# A minibinder against an archaeal exosome protein

The surface covered by this binder was made of helices, strands and loops of an archaeal exosome protein. It included a helical patch of leucines beside a glutamate, a loop rich in small polar residues that led into another helix, and an outlying histidine. The binder, a helical minibinder of 71 residues, lay across this surface mainly with its first helix.

Target sequence (possibly one domain of the protein): MGVHHVTWVCHGSAVSNLDIISDAMRWLSCDSGEIEISKITSHHGSDQFILKVKMGKSKKSIQSLVRLGEENLRYLIETIEDKLTEKNELHLRINLESLLAQNVTLSNTAGTPVVKGVIKFQVYPNQSARTVASEVLQSCLTDV

Starting binder: NRELVRRARAAIGVALIRVEQAHSTVLEMRDEARGGDGEKERMAERMLERFEAIARRLNELDEQVLEWGAQ

The predicted pose of the binder on its target:
Amino acid sequence: MGVHHVTWVCHGSAVSNLDIISDAMRWLSCDSGEIEISKITSHHGSDQFILKVKMGKSKKSIQSLVRLGEENLRYLIETIEDKLTEKNELHLRINLESLLAQNVTLSNTAGTPVVKGVIKFQVYPNQSARTVASEVLQSCLTDV
Amino acid sequence: NRELVRRARAAIGVALIRVEQAHSTVLEMRDEARGGDGEKERMAERMLERFEAIARRLNELDEQVLEWGAQ
């Protein structure tokens, strides 16, 4: 309930295996949505791909967030005040290499291949965004 | 078994990520070499072709892993 949607995005190139990446994103999203693949041309003239899945419902969003695992969820809860944006979003990056093996490792390293995530919280005017975000993340810890 | 297929596909996927990183760097090397006498640019283009061939072989192996698992 306090989550509006979760979005996962990954970039690929002309030499990427989009099926392997898509399968990793399906695992991460618990098959909660369709993987949308868009093609663009890079500044160097090569094909680039954007893979996206969005869970637009709270229940599906929570199911996907449980995949982050206990250690990552506790870390996000501990640091939520510093990470939560003015738009009530939490942005995160998941190491792609680890994700292919179904291991979720949060990444801060620029340039490393990642799956980018955005968690949009549903915060009503009488609520604290920090409290809503913390409660959503806490609820993911109880869904084993 | 499905776990072995998953492990093999994950390993192939990791190899492809590393090939992609190398390929992307060589694209930058090619662009840096433009404007010279052409030798470095042609060398970079040959390297791109070789990395692309490696990626095709890895994709073929991924298909074989899936085929094995479907039997």
């Amino acid at each position: 309930m306090g989550v509006h949607h979760v979005t996962w995005v990954c970039h690929g190139s002309a030499v990427s295996n989009l099926d392997i990446i898509s399968d990793a994103m399906r695992w991460l999203s618990c098959d909660s949505g369709e993987i949308e693949i868009s093609k663009i041309t890079s500044h160097h003239g090569s094909d680039q791909f954007i893979l996206k899945v969005k869970m637009g419902k709270s229940k599906k969003s929570i199911q996907s967030l449980v995949r982050l695992g206990e250690e990552n969820l506790r870390y996000l809860i501990e640091t939520i005040e510093d990470k939560l944006t003015e738009k009530n979003e939490l942005h995160l990056r998941i190491n792609l290499e680890s994700l292919l093996a179904q291991n979720v490792t949060l990444s801060n390293t620029a340039g490393t291949p990642v799956v980018k995530g955005v968690i949009k919280f549903q915060v009503y005017p009488n609520q604290s965004a920090r409290t809503v975000a913390s409660e959503v993340l806490q609820s993911c810890l109880t869904d084993v | 078994n499905r776990e072995l297929v998953r492990r093999a596909r994950a390993a192939i996927g990791v190899a492809l990520i590393r090939v992609e990183q190398a390929h992307s760097t060589v694209l930058e090397m090619r662009d840096e070499a433009r404007g010279g006498d052409g030798e470095k640019e042609r060398m970079a283009e040959r390297m791109l072709e070789r990395f692309e061939a490696i990626a095709r072989r890895l994709n073929e192996l991924d298909e074989q892993v899936l085929e094995w698992g479907a039997q």

All structures and outcomes were computed rather than measured, with each effect read from a comparison of predicted interfaces. In each round, one swap was made in the binder and compared with the parent sequence, meaning the best design up to that point. A swap was carried forward only where stated.

## Round 1: L16R

L16R ranked far worse than the parent sequence. The leucine, in helix 1, had rested against the target's N17, and with arginine the complex could no longer be modelled reliably. A long, charged side chain may not have fitted so close to the target's loop.

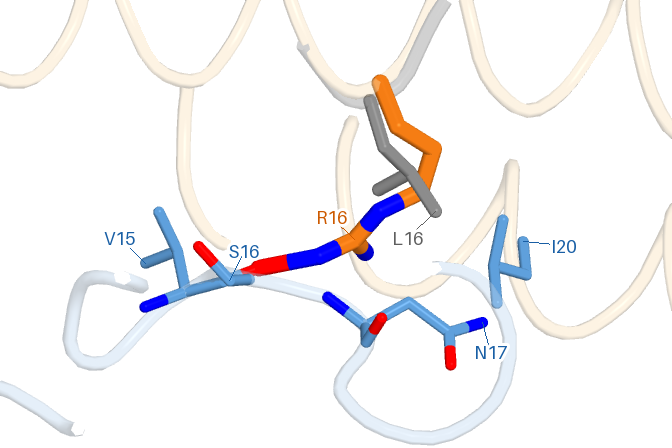
L16R near target V15, S16, N17 and I20, with the old side chain in gray, the new one in orange and target residues in blue. Only one of the repeated predictions is pictured each time, with dashes for its possible hydrogen bonds; the text counts only contacts that most of the models share.

## Round 2: R9Q

With R9Q, the modelled interaction got weaker. The arginine in helix 1 had formed a salt bridge with the target's D23, whereas glutamine only grazed target I20. The shorter, neutral side chain probably could not replace that charge pairing.

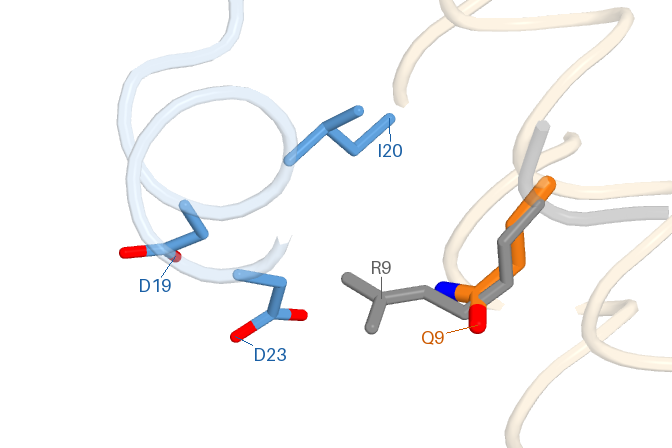
R9Q beside target D19, I20 and D23.

## Round 3: S24L

S24L ranked better and was carried forward. The serine in helix 1 had made no lasting contact with the target, and leucine only brushed target H44, so the contacts explained little. Leucine favors helices more than serine does and may have steadied this one.

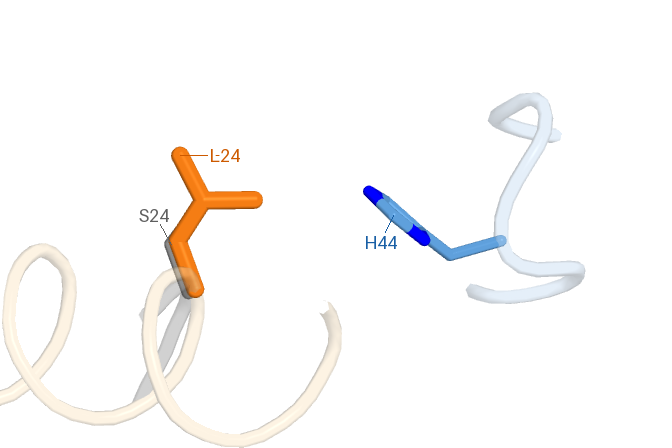
S24L near target H44.

## Round 4: N59V

N59V made the modelled interaction much weaker. The asparagine in helix 2 had hydrogen-bonded to the target's N17. Valine still touched that residue but had no polar group to offer, which suggested that the hydrogen bond mattered more than contact alone.

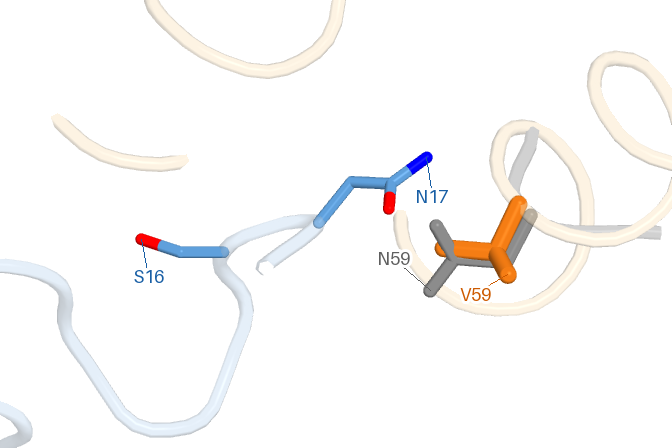
N59V beside target S16 and N17.

## Round 5: D62W

The design with D62W ranked worse. The aspartate in helix 2 had hydrogen-bonded to target N17 and leaned on I20, while tryptophan lay against target D19 and I20 without that bond. Binder R6, A10 and L16 also lost contact with target Q102, L100 and N17, respectively, so the bulky ring may have nudged the binder out of place.

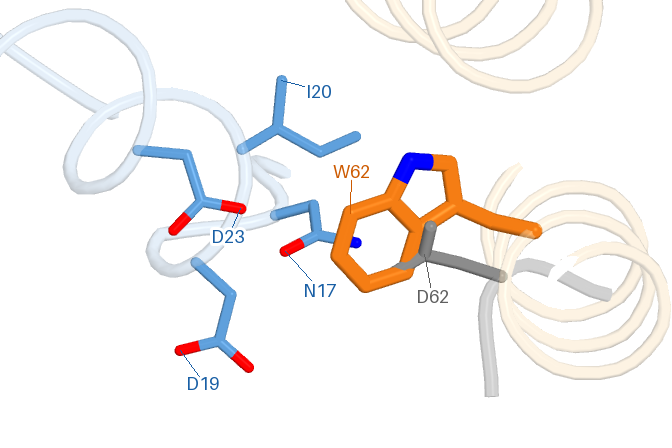
D62W with target N17, D19, I20 and D23.

## Round 6: I17H

I17H ranked far below the parent sequence. The isoleucine in helix 1 had nestled among target L96, E97, L100 and P113, and histidine left the binder with no dependable predicted placement. A polar ring was probably a poor match for this largely nonpolar patch.

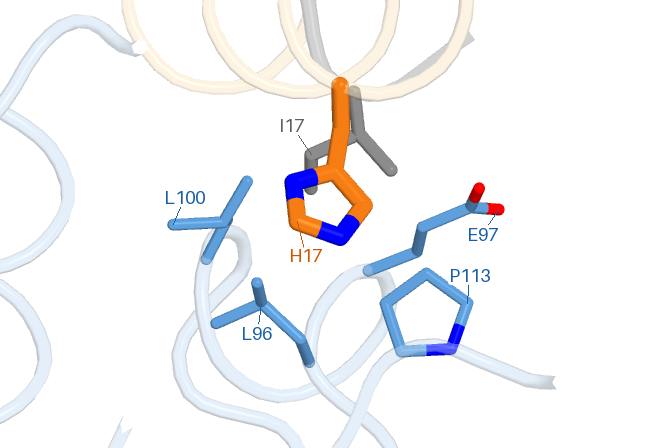
I17H among target L96, E97, L100 and P113.

## Round 7: I12V

I12V left the ranking about level. The isoleucine in helix 1 had only skimmed the target's I20, and the shorter valine made no consistent contact. So faint a touch apparently contributed little.

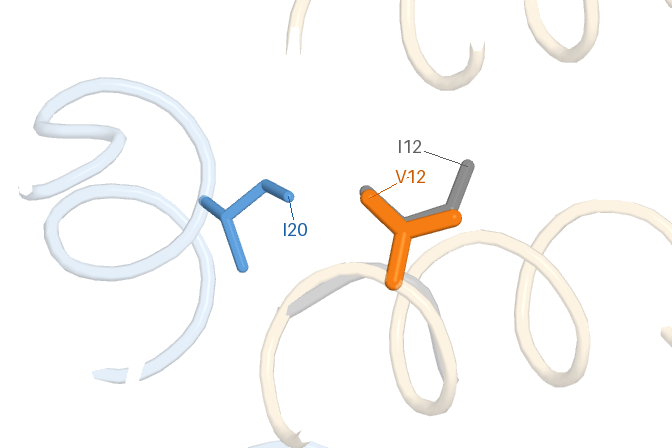
I12V near target I20.

## Round 8: D62N

After D62N, the modelled interaction was essentially unchanged. Asparagine kept only light contact with target N17 and I20, losing the aspartate's hydrogen bond, and binder L16 slipped off target N17. Neither the charge nor the bond seemed essential, which made size the likelier problem with tryptophan.

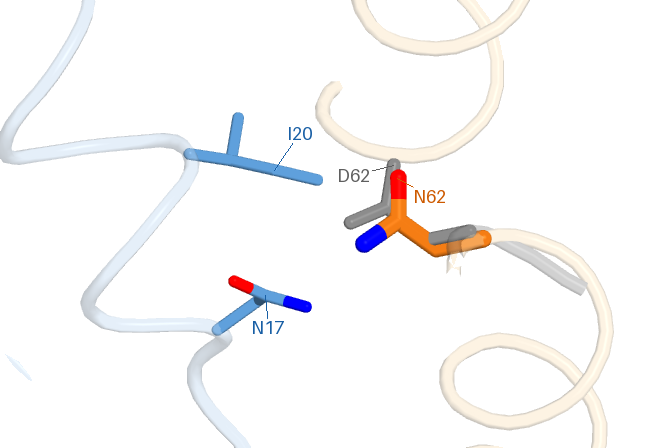
D62N beside target N17 and I20.

## Round 9: V14P

A far worse ranking followed V14P. Proline touched the target's E97 as valine had, but binder R6 and A10 came away from target Q102 and L100. Proline lacks the backbone NH needed for helical hydrogen bonding, so it probably distorted helix 1.

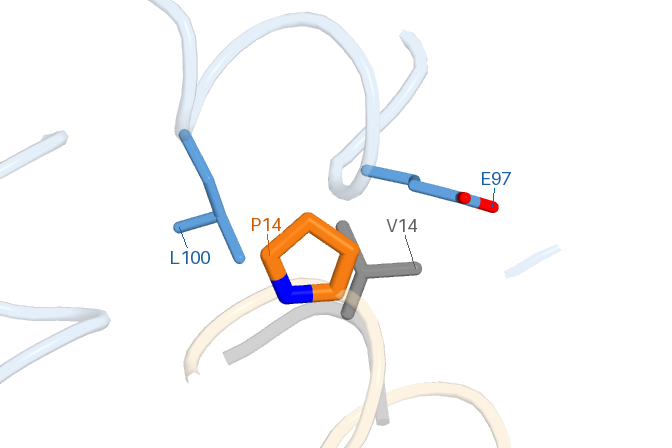
V14P beside target E97 and L100.

## Round 10: V14Y

V14Y weakened the modelled interaction. Tyrosine kept the contact with target E97 and also reached L100, but binder I17 lost target L100 and binder Q21 lost target P113. The large ring seemed to gain its contact at its neighbors' expense.

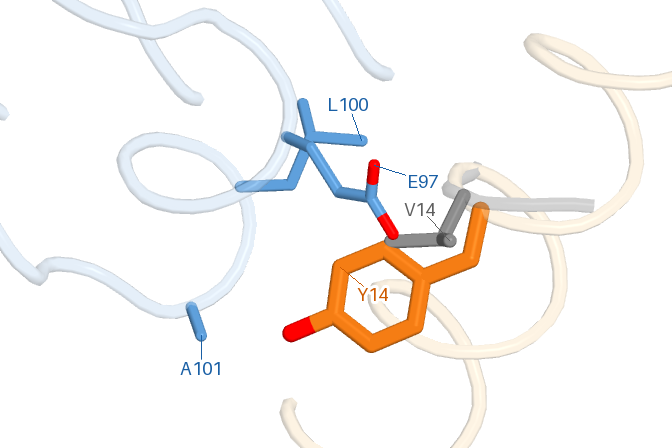
V14Y with target E97, L100 and A101.

## Round 11: R18G

R18G made little difference to the ranking. Glycine removed a salt bridge from helix 1 to the target's E97, and binder I17 lost target L100, while binder E28 settled against target H44. The bridge may have been worth little, or the new contact may have offset it.

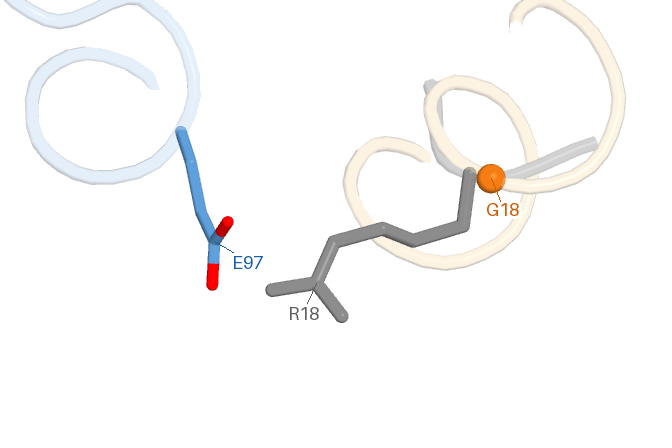
R18G near target E97.

## Round 12: E28V

With E28V, the modelled interaction held steady. The glutamate in helix 1 had only grazed the target's H44, and valine sat more fully against it. The added nonpolar contact brought no evident benefit.

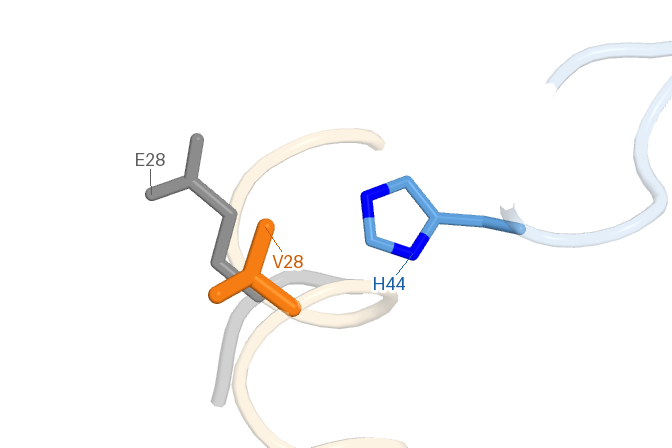
E28V beside target H44.

## Round 13: R30D

R30D ranked on a par with the parent sequence. The arginine in helix 1 had hydrogen-bonded to the backbone of target H44, whereas aspartate made no stable contact, and binder A10 lost target A101. That even a charge reversal was tolerated suggested that this bond was dispensable.

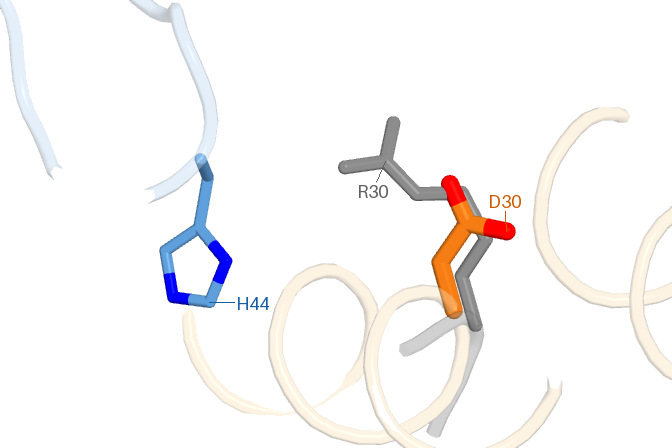
R30D near target H44.

## Round 14: Q21L

Q21L produced no clear change in rank. Glutamine and leucine both lay against the target's P113 from helix 1. The contact probably needed only a side chain of about that size, polar or not.

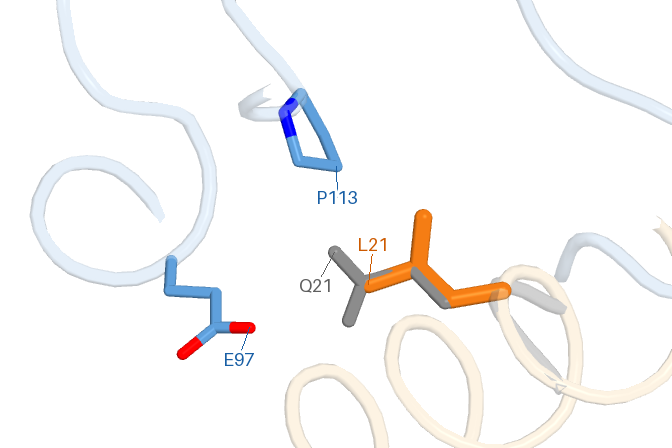
Q21L beside target E97 and P113.

## Round 15: L16N

L16N strengthened the modelled interaction and joined S24L in the parent sequence. Where leucine had merely rested on target N17, asparagine hydrogen-bonded to the backbone of target V15 and N17 and touched S16. Its compact amide can both donate and accept hydrogen bonds, which probably suited the loop's exposed backbone.

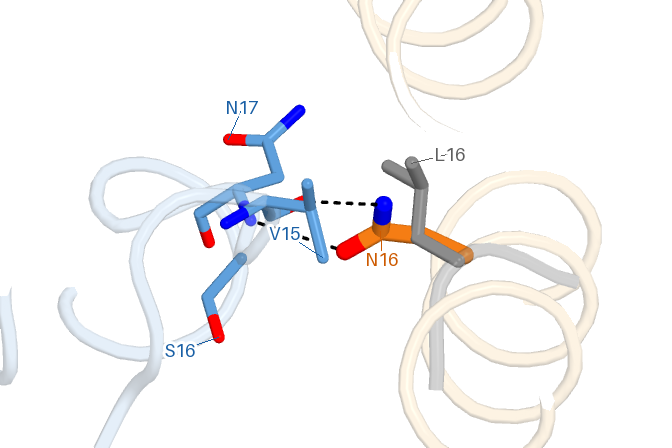
L16N against target V15, S16 and N17.

## Round 16: N16Y

N16Y ranked far worse than the new parent sequence. Tyrosine spread over target V15, S16, N17 and I20 and hydrogen-bonded to N17, and binder V19 gained contact with target V15, but the asparagine's backbone bonds were gone. Together with the arginine result, this pointed to a site that favored a compact side chain over broad contact.

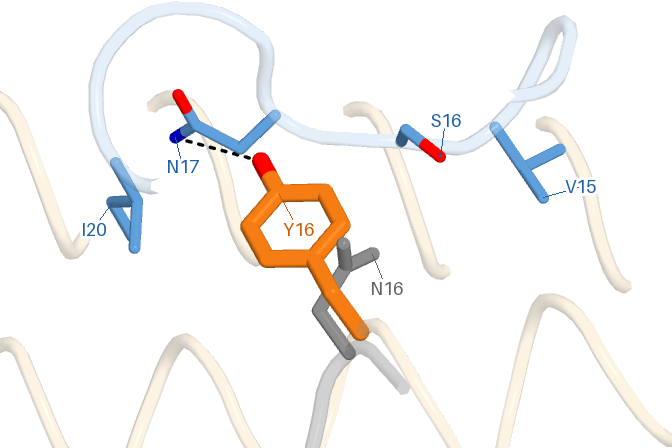
N16Y with target V15, S16, N17 and I20.

## Round 17: I17V

The ranking hardly moved with I17V. Valine kept the contacts that isoleucine made in this parent sequence, with target L96, E97 and P113. Binder R18 drew against target E97, and binder A10 lost target L100. A slightly smaller branched side chain apparently filled the patch well enough.

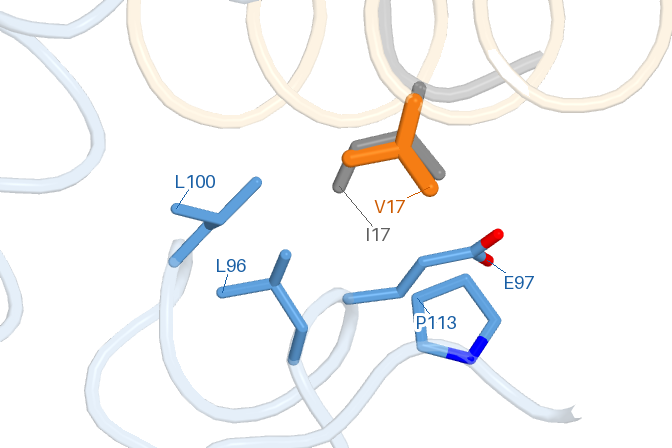
I17V among target L96, E97, L100 and P113.

## Round 18: I17A

I17A gave a weaker modelled interaction. Alanine lost target L96 and P113 and only just reached E97, although binder R18 again drew against that glutamate. A methyl group was probably too small to cover the patch.

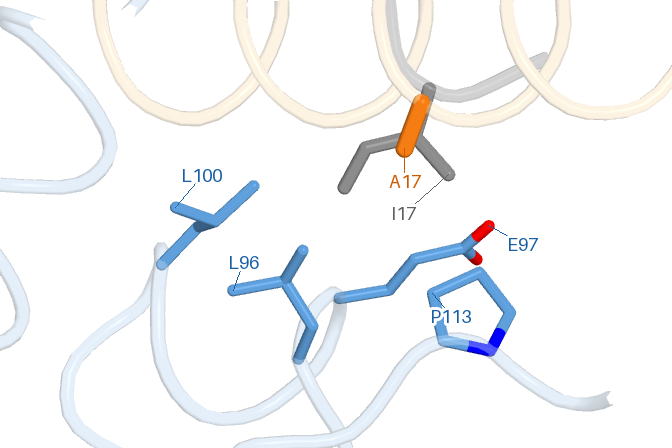
I17A among target L96, E97, L100 and P113.

## The final design

The best design overall carried S24L and L16N. It ranked far better than the starting binder, and its interface was predicted with confidence.

Final binder: NRELVRRARAAIGVANIRVEQAHLTVLEMRDEARGGDGEKERMAERMLERFEAIARRLNELDEQVLEWGAQ

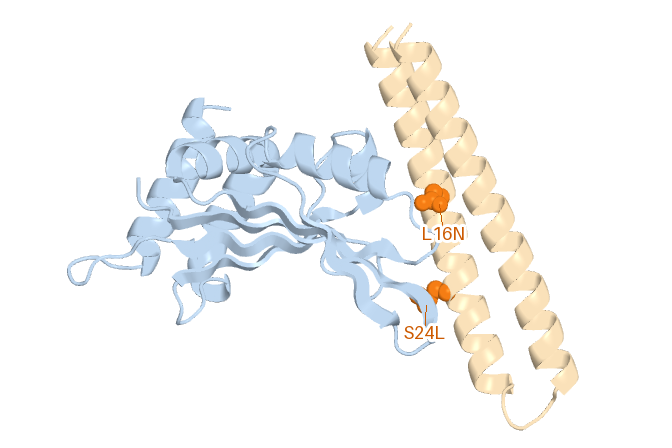
The whole final complex, with the target in pale blue, the binder in pale orange and the side chains that differ from the start as orange spheres.

## What this target wants from a binder

At the target's V15–N17 loop, the predictions favored compact hydrogen-bonding side chains: asparagine at binder position 16 for the backbone, and asparagine at 59 for target N17. Binder E20 also hydrogen-bonded to target S13 and S16, though its importance was never tested.

At the patch around target L96, E97 and P113, they favored isoleucine or valine at binder position 17, with valine beside it at 14. Arginine at binder position 9, paired with target D23, was preferred to glutamine. Leucine was preferred to serine at binder position 24, for reasons the contacts left unclear. Binder positions 12, 18, 21, 28 and 30 each tolerated the swap tried, and 62 accepted asparagine.

The predictions argued against bulky side chains at binder positions 14, 16 and 62, proline at 14, histidine or alanine at 17, and a nonpolar replacement for the asparagine at 59.